# Editing a nanobody against Oenococcus acylphosphatase

The surface that this nanobody covered on Oenococcus acylphosphatase combined strands rich in charged side chains with loops bearing leucine, proline and phenylalanine. It offered a binder hydrophobic patches for packing, alongside exposed backbone and charged groups for polar bonds.

Target sequence: MNFIKKFKNKHVFNQESKDELPKFKNNDLVRYRIVFSGIVQHVGFRFEAEQMAVKLQLTGWVKNLANGTVEMEIQGSDKKIDSLLQYMNSLKWIEIDRMSKDPLLVLHGEKNFDVRQ

Starting nanobody (VHH): QLQLVESGGGLVQPGGSLRLSCEASGFTFDDDTFYWYRQAPGKQRELVAFITSGGRPQYADSVKGRFTISRDNAKNTVYLQMNSLRPEDTAIYYCAKTRHVGFLSIYYWGKGTPVTVSS

Predicted starting complex, target first:
Amino acid sequence: MNFIKKFKNKHVFNQESKDELPKFKNNDLVRYRIVFSGIVQHVGFRFEAEQMAVKLQLTGWVKNLANGTVEMEIQGSDKKIDSLLQYMNSLKWIEIDRMSKDPLLVLHGEKNFDVRQ
Amino acid sequence: QLQLVESGGGLVQPGGSLRLSCEASGFTFDDDTFYWYRQAPGKQRELVAFITSGGRPQYADSVKGRFTISRDNAKNTVYLQMNSLRPEDTAIYYCAKTRHVGFLSIYYWGKGTPVTVSS
């Protein structure tokens, strides 16, 4: 893994844009839609995301898209979501080249993190 | 080059309806989410509704059952149908979206379209 790629990935996980859309908090919960591009399918991505989400008590789902990307909706505290994203970026067999992160409204009563087909 | 243009605002009586439009130009259509926000005088801008690239909508509690968001990908246009309007819906309504380039997120806002609900 080359240095510039690691540097960009670290930057994304800790970056706030000056023009960022307002977060939609509800009792310290936020929700995002995230799309991951790169070497992200058939490398255990959804399994690792599910395991870490359960450990961090995050809710939502993750699914492969036909175009080779992985789509996730994830809900919980910002710190725990950032922790999950940092963990996914640390895995040597997964290679995230692009990440889109859009704020969503919190879903009330969501209790699980599911792998979707 | 890259812009969001809202239209359809105006003056309407309580109980009336308006349909807002947001036309996006200069964007490559991708896994983007479109948002409608509103800002009443003296208040912070608040989320009204959004719709994902897959067409799944969500609404703020204050507008559920009265407002409907939809998108026409062929026209690169997002709509907000506002029914049963109340004076508290009076605001400037803004269309917004995120554009993602690699790991950078760039946010685009329209100029807004004013809506006044008054007798």

All structures and outcomes described here were computed, and none was measured. Residues are numbered sequentially along each chain, without an antibody numbering scheme.

The starting nanobody lay across target residues I96 to L105 and the loop from D19 to F24, using all three complementarity-determining regions (CDRs) and part of its framework. Each variant was made from the best design up to that point, called the working design.

## Y35L and Q58V

Binder Y35, in CDR1, rested against target L21, F24 and P103 and hydrogen-bonded to the P103 backbone, while Q58, in CDR2, only grazed target L105 and L107. They became leucine and valine, respectively. This form was predicted to perform worse than the starting design, which was retained.

The variant had no reliably modelled position on the target. Leucine cannot supply the tyrosine's hydrogen bond, but the effects of the paired edits could not be separated.

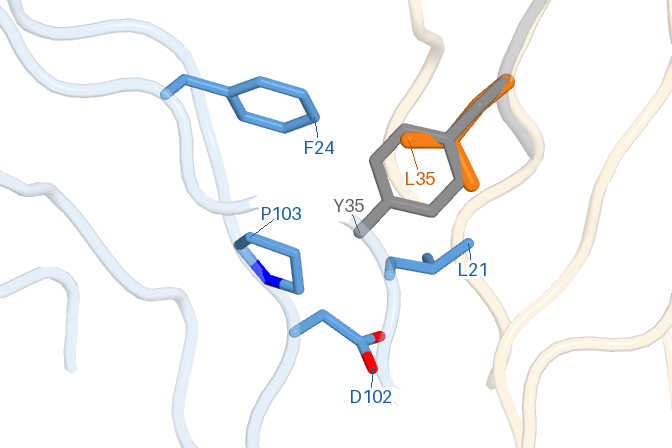
Y35L is overlaid on the earlier pose near target L21, F24 and P103, with the old side chain gray, the new one orange and target residues blue. These views use one predicted model apiece and draw its polar contacts as dashes; the discussion ignores those that don't recur across predictions.

## Y107V

Binder Y107, in CDR3, lay against target D19, E20 and L21 and was changed to valine. The predicted outcome was a loss of affinity, and the edit was discarded.

The new contacts were uncertain. A short, branched valine probably could not cover the loop as a ring did.

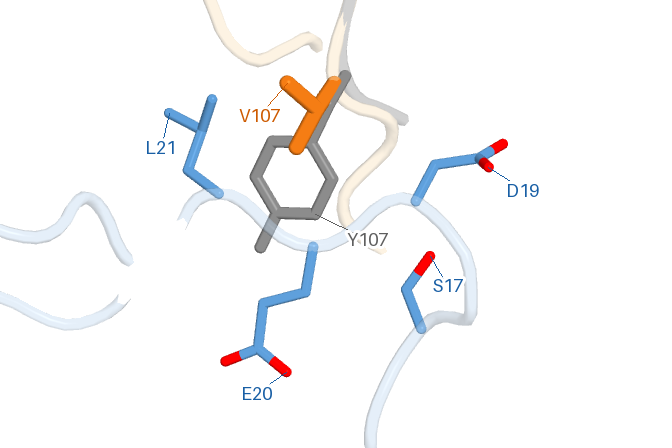
Y107V is overlaid on the earlier pose beside target D19, E20 and L21.

## Y107F

The same binder tyrosine, beside target D19, E20 and L21, became phenylalanine, losing only its hydroxyl. The variant was predicted to bind better and became the working design.

The nanobody shifted, the ring settled against target L21, P22 and P103, and binder T98 gained packing against target D102. Without its polar tip, the ring apparently suited this more hydrophobic neighbourhood.

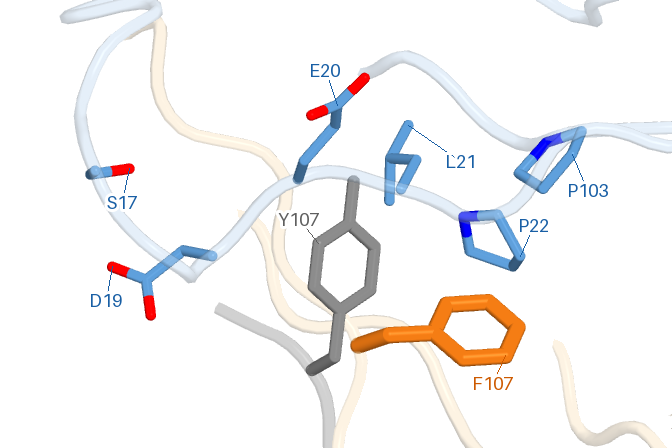
Y107F is shown with target D19, E20, L21, P22 and P103.

## H100Y

Tyrosine replaced binder H100, a CDR3 residue that touched target S100 and K101 and hydrogen-bonded to target D102. Computed affinity was far lower than that of the working design, so histidine stayed.

No dependable structure emerged. Tyrosine can also donate a hydrogen bond, but its donor lies farther from the backbone and may have overshot the aspartate.

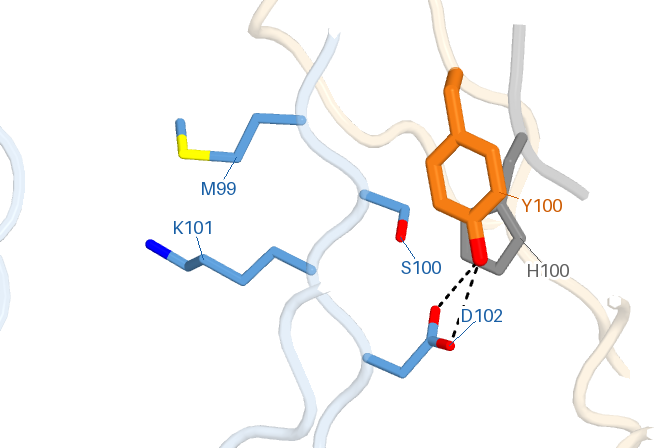
H100Y is shown with target S100, K101 and D102.

## Y35R

Binder Y35, now against target F24 and P103 and still bonded to the P103 backbone, was changed to arginine. This form was expected to perform far worse against the target and was dropped.

Its placement was unresolved. Arginine has donors to spare, but its flexible, charged side chain was probably a poor substitute for a ring between hydrophobic neighbours.

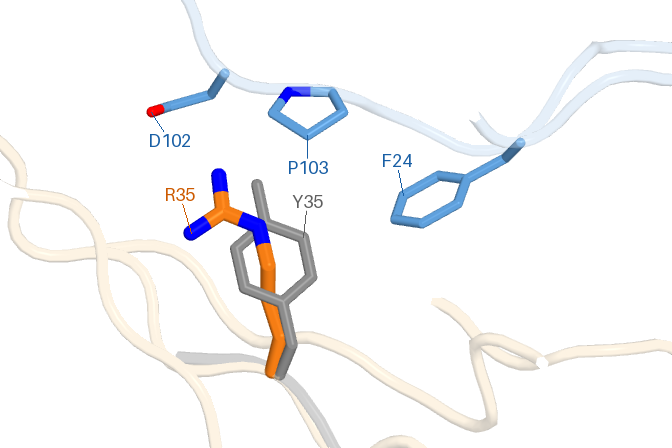
Y35R is overlaid on the earlier pose near target F24, D102 and P103.

## H100D

Aspartate replaced binder H100, which lay along target S100 and K101 and bonded to target D102. The prediction was a large loss of affinity, and the working design stood.

The complex could not be modelled with confidence. The edit likely exchanged a hydrogen bond for repulsion between carboxylates. Together with H100Y, it suggested that both the reach and the donor ability of histidine mattered.

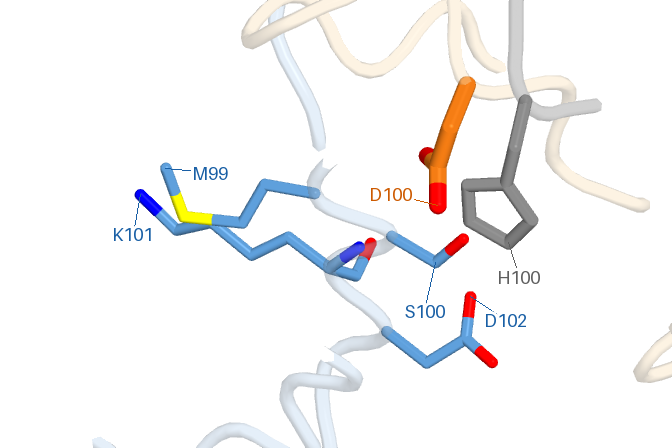
H100D is overlaid on the earlier pose beside target S100, K101 and D102.

## T98R

Binder T98, in CDR3, both touched and hydrogen-bonded to target D102 and was changed to arginine. The variant was dropped, being predicted to bind far worse.

No trustworthy contacts could be assigned. Although arginine complements aspartate in charge, it was probably too long for a space in which threonine already reached its partner.

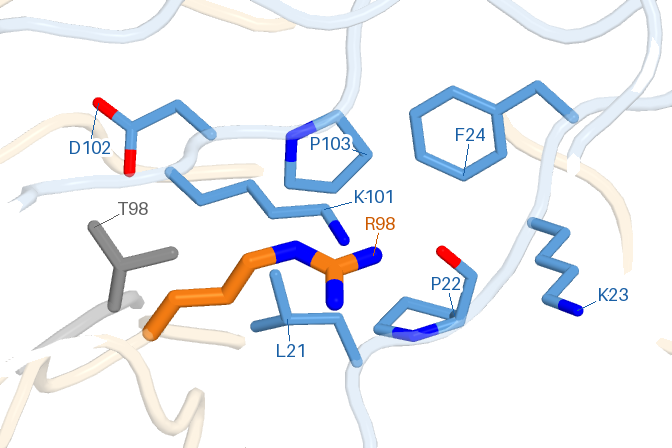
T98R is overlaid on the earlier pose among target L21, F24, D102 and P103.

## G102D

Binder G102, in CDR3, shared a backbone-to-backbone hydrogen bond with target M99 and was changed to aspartate. Modelled affinity was lower than that of the working design, which kept its glycine.

The backbone bond survived, so the contacts did not explain the loss. Reduced loop flexibility or a poorly compensated charge may have contributed.

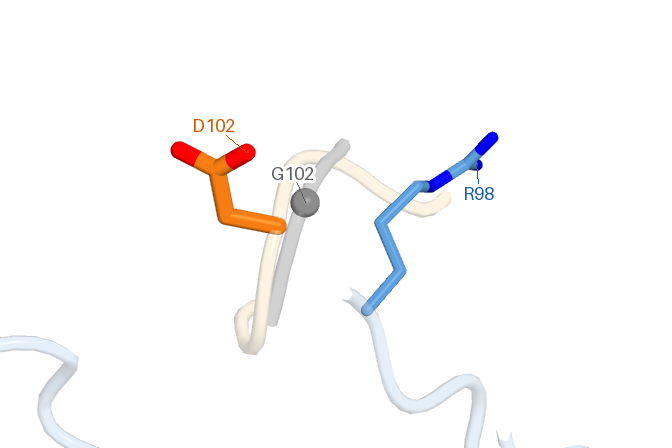
G102D is shown with target R98.

## F107S

Serine replaced binder F107, whose ring rested on target L21, P22 and P103. This form was predicted to perform far worse than the working design and was set aside.

Its binding geometry was uncertain. A small polar side chain presumably left the hydrophobic patch uncovered, in keeping with the earlier result for valine.

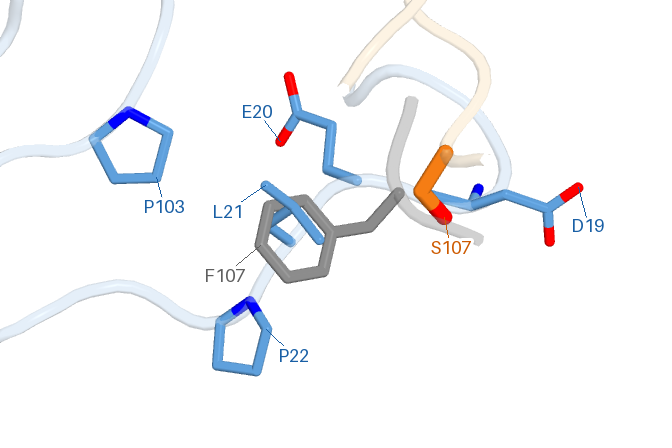
F107S is shown with target L21, P22 and P103.

## S105Y

Binder S105, in CDR3, sat against target L21 and K101 and hydrogen-bonded to the K101 backbone. For its replacement by tyrosine, the computed outcome was a large loss of affinity, and serine remained.

No convincing arrangement was found. Serine fitted between the target's loop and strand, where there may have been too little room for a ring.

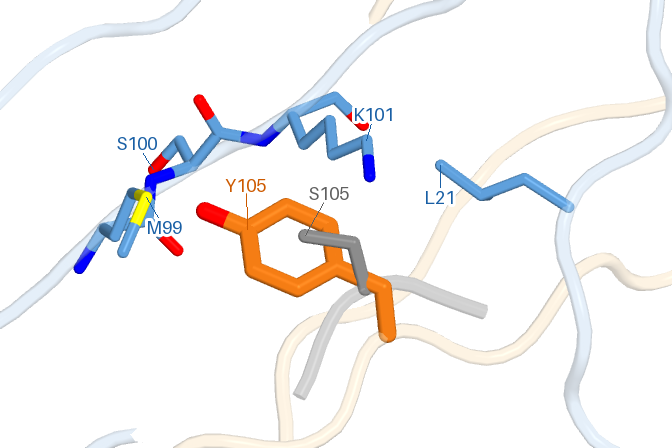
S105Y is overlaid on the earlier pose near target L21, S100 and K101.

## F107W

Binder F107, on the patch formed by target L21, P22 and P103, was enlarged to tryptophan. The variant was expected to bind far worse and was not kept.

The larger ring could not be placed reliably. Across the residues tried here, the likeliest reading was a close fit to phenylalanine, with valine and serine too small, tyrosine too polar and tryptophan too bulky.

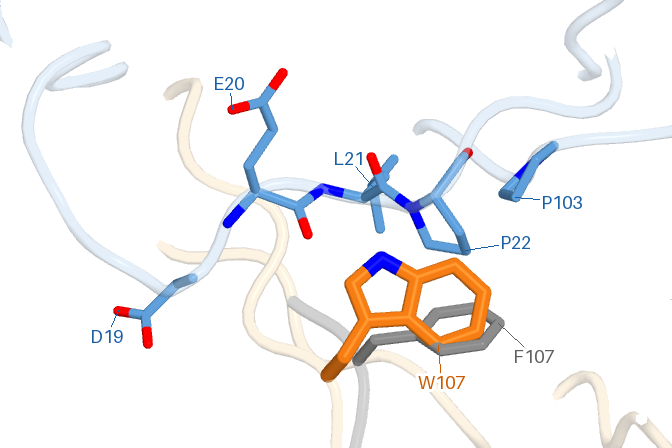
F107W is overlaid on the earlier pose beside target L21, P22 and P103.

## Y35L

Leucine was now tried alone in place of binder Y35, which contacted target F24 and P103 and bonded to the P103 backbone. Predicted affinity was far below that of the working design, so tyrosine stayed.

The structure was again uncertain, but the edit was evidently unfavorable without Q58V. Since neither hydrophobic leucine nor hydrogen-bonding arginine served, the site probably depended on tyrosine's combination of ring and hydroxyl.

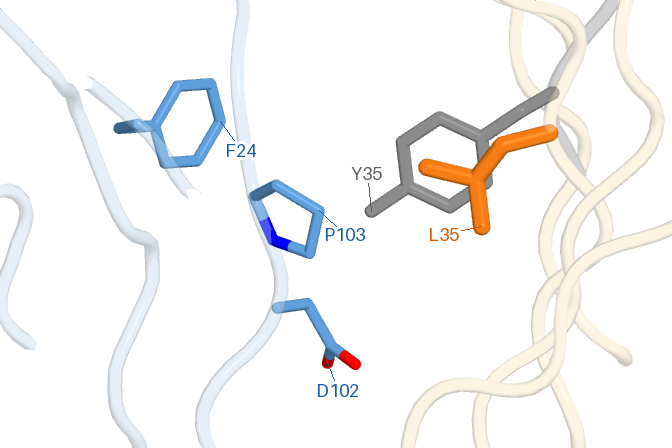
Y35L is shown with target F24, D102 and P103.

## S105W

Tryptophan replaced binder S105, which touched target L21 and K101 and bonded to the latter's backbone. In the computation this form performed far worse against the target, and it was rejected.

It yielded no well-defined complex. As with tyrosine, crowding between loop and strand was the likely cause.

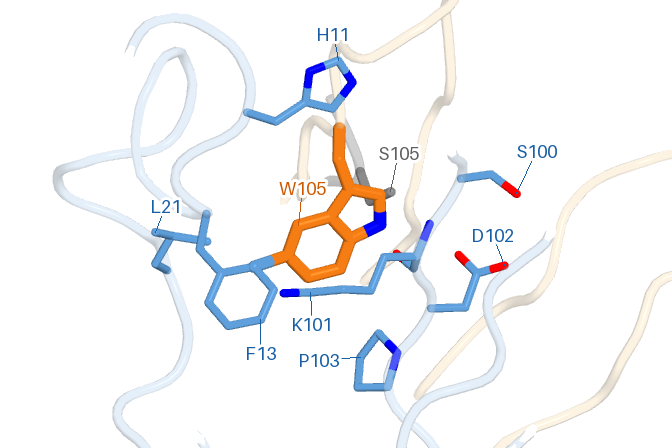
S105W is shown among target H11, F13, L21, K101 and P103.

## F50I

Binder F50, in CDR2, leaned on target L104 and L105 and was changed to isoleucine. The predicted outcome was a gain of affinity, and F50I joined Y107F in the working design.

Isoleucine kept both leucine contacts and added target F24. Its branched shape may have fitted among these hydrophobic side chains better than a flat ring, despite being smaller.

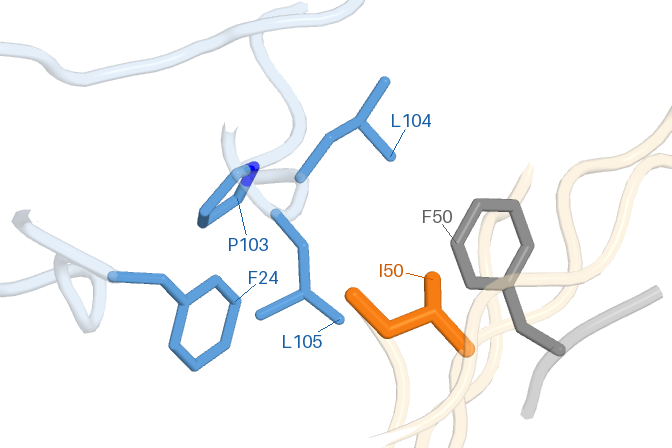
F50I is shown with target F24, L104 and L105.

## S53D and S105Y

Binder S53, in CDR2, hydrogen-bonded to target R33, while binder S105 touched target L21 and bonded to the target K101 backbone. They became aspartate and tyrosine, respectively. The variant was predicted to bind far worse, and both edits were dropped.

The new aspartate only brushed target R33, despite their opposite charges, and the tyrosine met target P103 in place of serine's partners. The nanobody moved, breaking the backbone bond from its G102 to target M99 and parting its F103 and I106 from target I96 and K18. S105Y had been unfavorable alone and plausibly contributed, while the effect of S53D remained unknown.

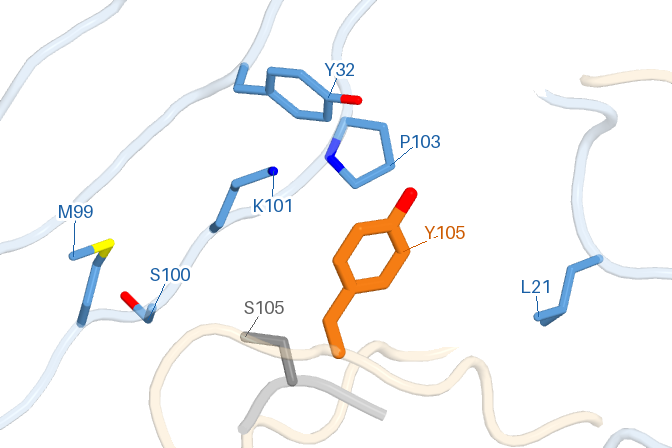
S105Y is shown with target L21, M99, K101 and P103.

## Y108F

Binder Y108, in CDR3, had no persistent contact with the target and was changed to phenylalanine. Computed affinity was higher than that of the working design, and the edit was carried forward.

The new ring also lacked a steady partner. Elsewhere, packing of binder F107 against target P103, which came and went between models, was gained, while binder I106 lost target K18. An indirect effect on the loop was possible, but the contacts gave no clear explanation.

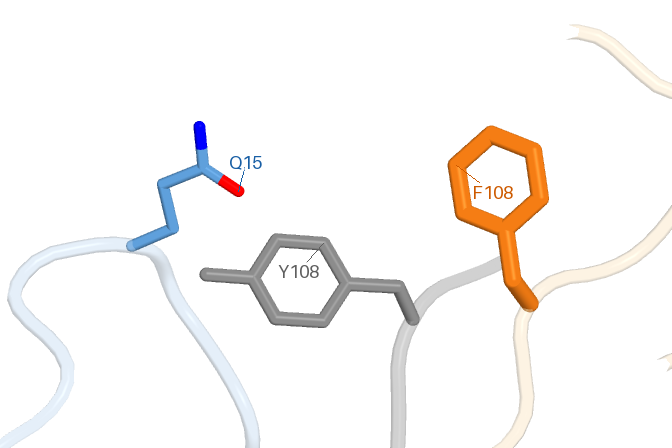
Y108F is shown with target Q15.

## G102D and S105D

Binder G102 bonded through its backbone to that of target M99, and binder S105 touched target L21 and bonded to the target K101 backbone. Both became aspartate. This form was predicted to perform better than the working design, and both edits were kept.

Binder D105 preserved the backbone bond, fitted against target L21, S100 and K101, and formed a salt bridge with target R98. Binder D102 lost the M99 bond and only skimmed that arginine. Binder I50 gained packing against target L105 in this comparison, whereas binder F103 lost target I96 and M99, and binder F107 lost target P103.

The salt bridge was a plausible source of the gain, since aspartate added charge without the bulk of a ring and G102D alone had been unfavorable. S105D was never tried alone, however, so the credit belonged to the pair.

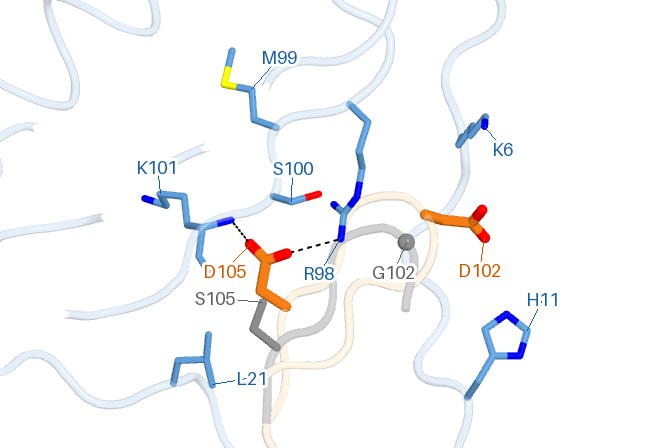
S105D and G102D are shown with target L21, R98, M99, S100 and K101.

## The resulting design

The best design overall carried F50I, G102D, S105D, Y107F and Y108F. It was predicted to bind far better than the starting nanobody, and its interface was modelled with confidence.

Final nanobody: QLQLVESGGGLVQPGGSLRLSCEASGFTFDDDTFYWYRQAPGKQRELVAIITSGGRPQYADSVKGRFTISRDNAKNTVYLQMNSLRPEDTAIYYCAKTRHVDFLDIFFWGKGTPVTVSS

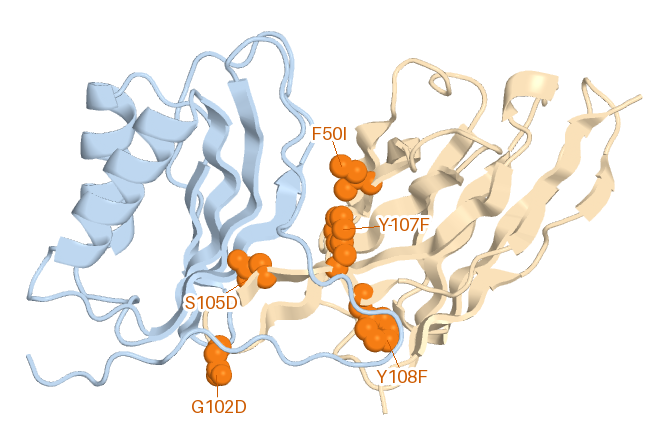
The whole final complex is shown with the target pale blue, the binder pale orange and side chains that differ from the start as orange spheres.

## What this target wants from a binder

The predictions favored closely fitted hydrophobic side chains over the target's loops: phenylalanine at binder position 107 against target L21 and P22, and isoleucine at binder position 50 against target F24, L104 and L105. Binder position 35 favored tyrosine, which covered target F24 and P103 while bonding to the backbone. Phenylalanine was also preferred at binder position 108, for unclear reasons, although it touched target Q15 and E16 in the final model.

Along the strands, the predictions favored compact polar residues. Binder T33, T98 and H100 all hydrogen-bonded to target D102. Binder position 105 suited a small residue able to bond to the target K101 backbone, with aspartate, introduced alongside G102D, also reaching target R98. Salt bridges from binder R56 and R99 to target E73 and E16, respectively, appeared in the final model but were not tested by edits.

The changes to avoid, on these predictions, were large rings at binder position 105, arginine at 98, tyrosine or aspartate at 100, leucine or arginine at 35, and side chains much smaller or larger than phenylalanine at 107. Complementary charge and hydrophobic surface appeared to help only where the side chain also fitted the available space.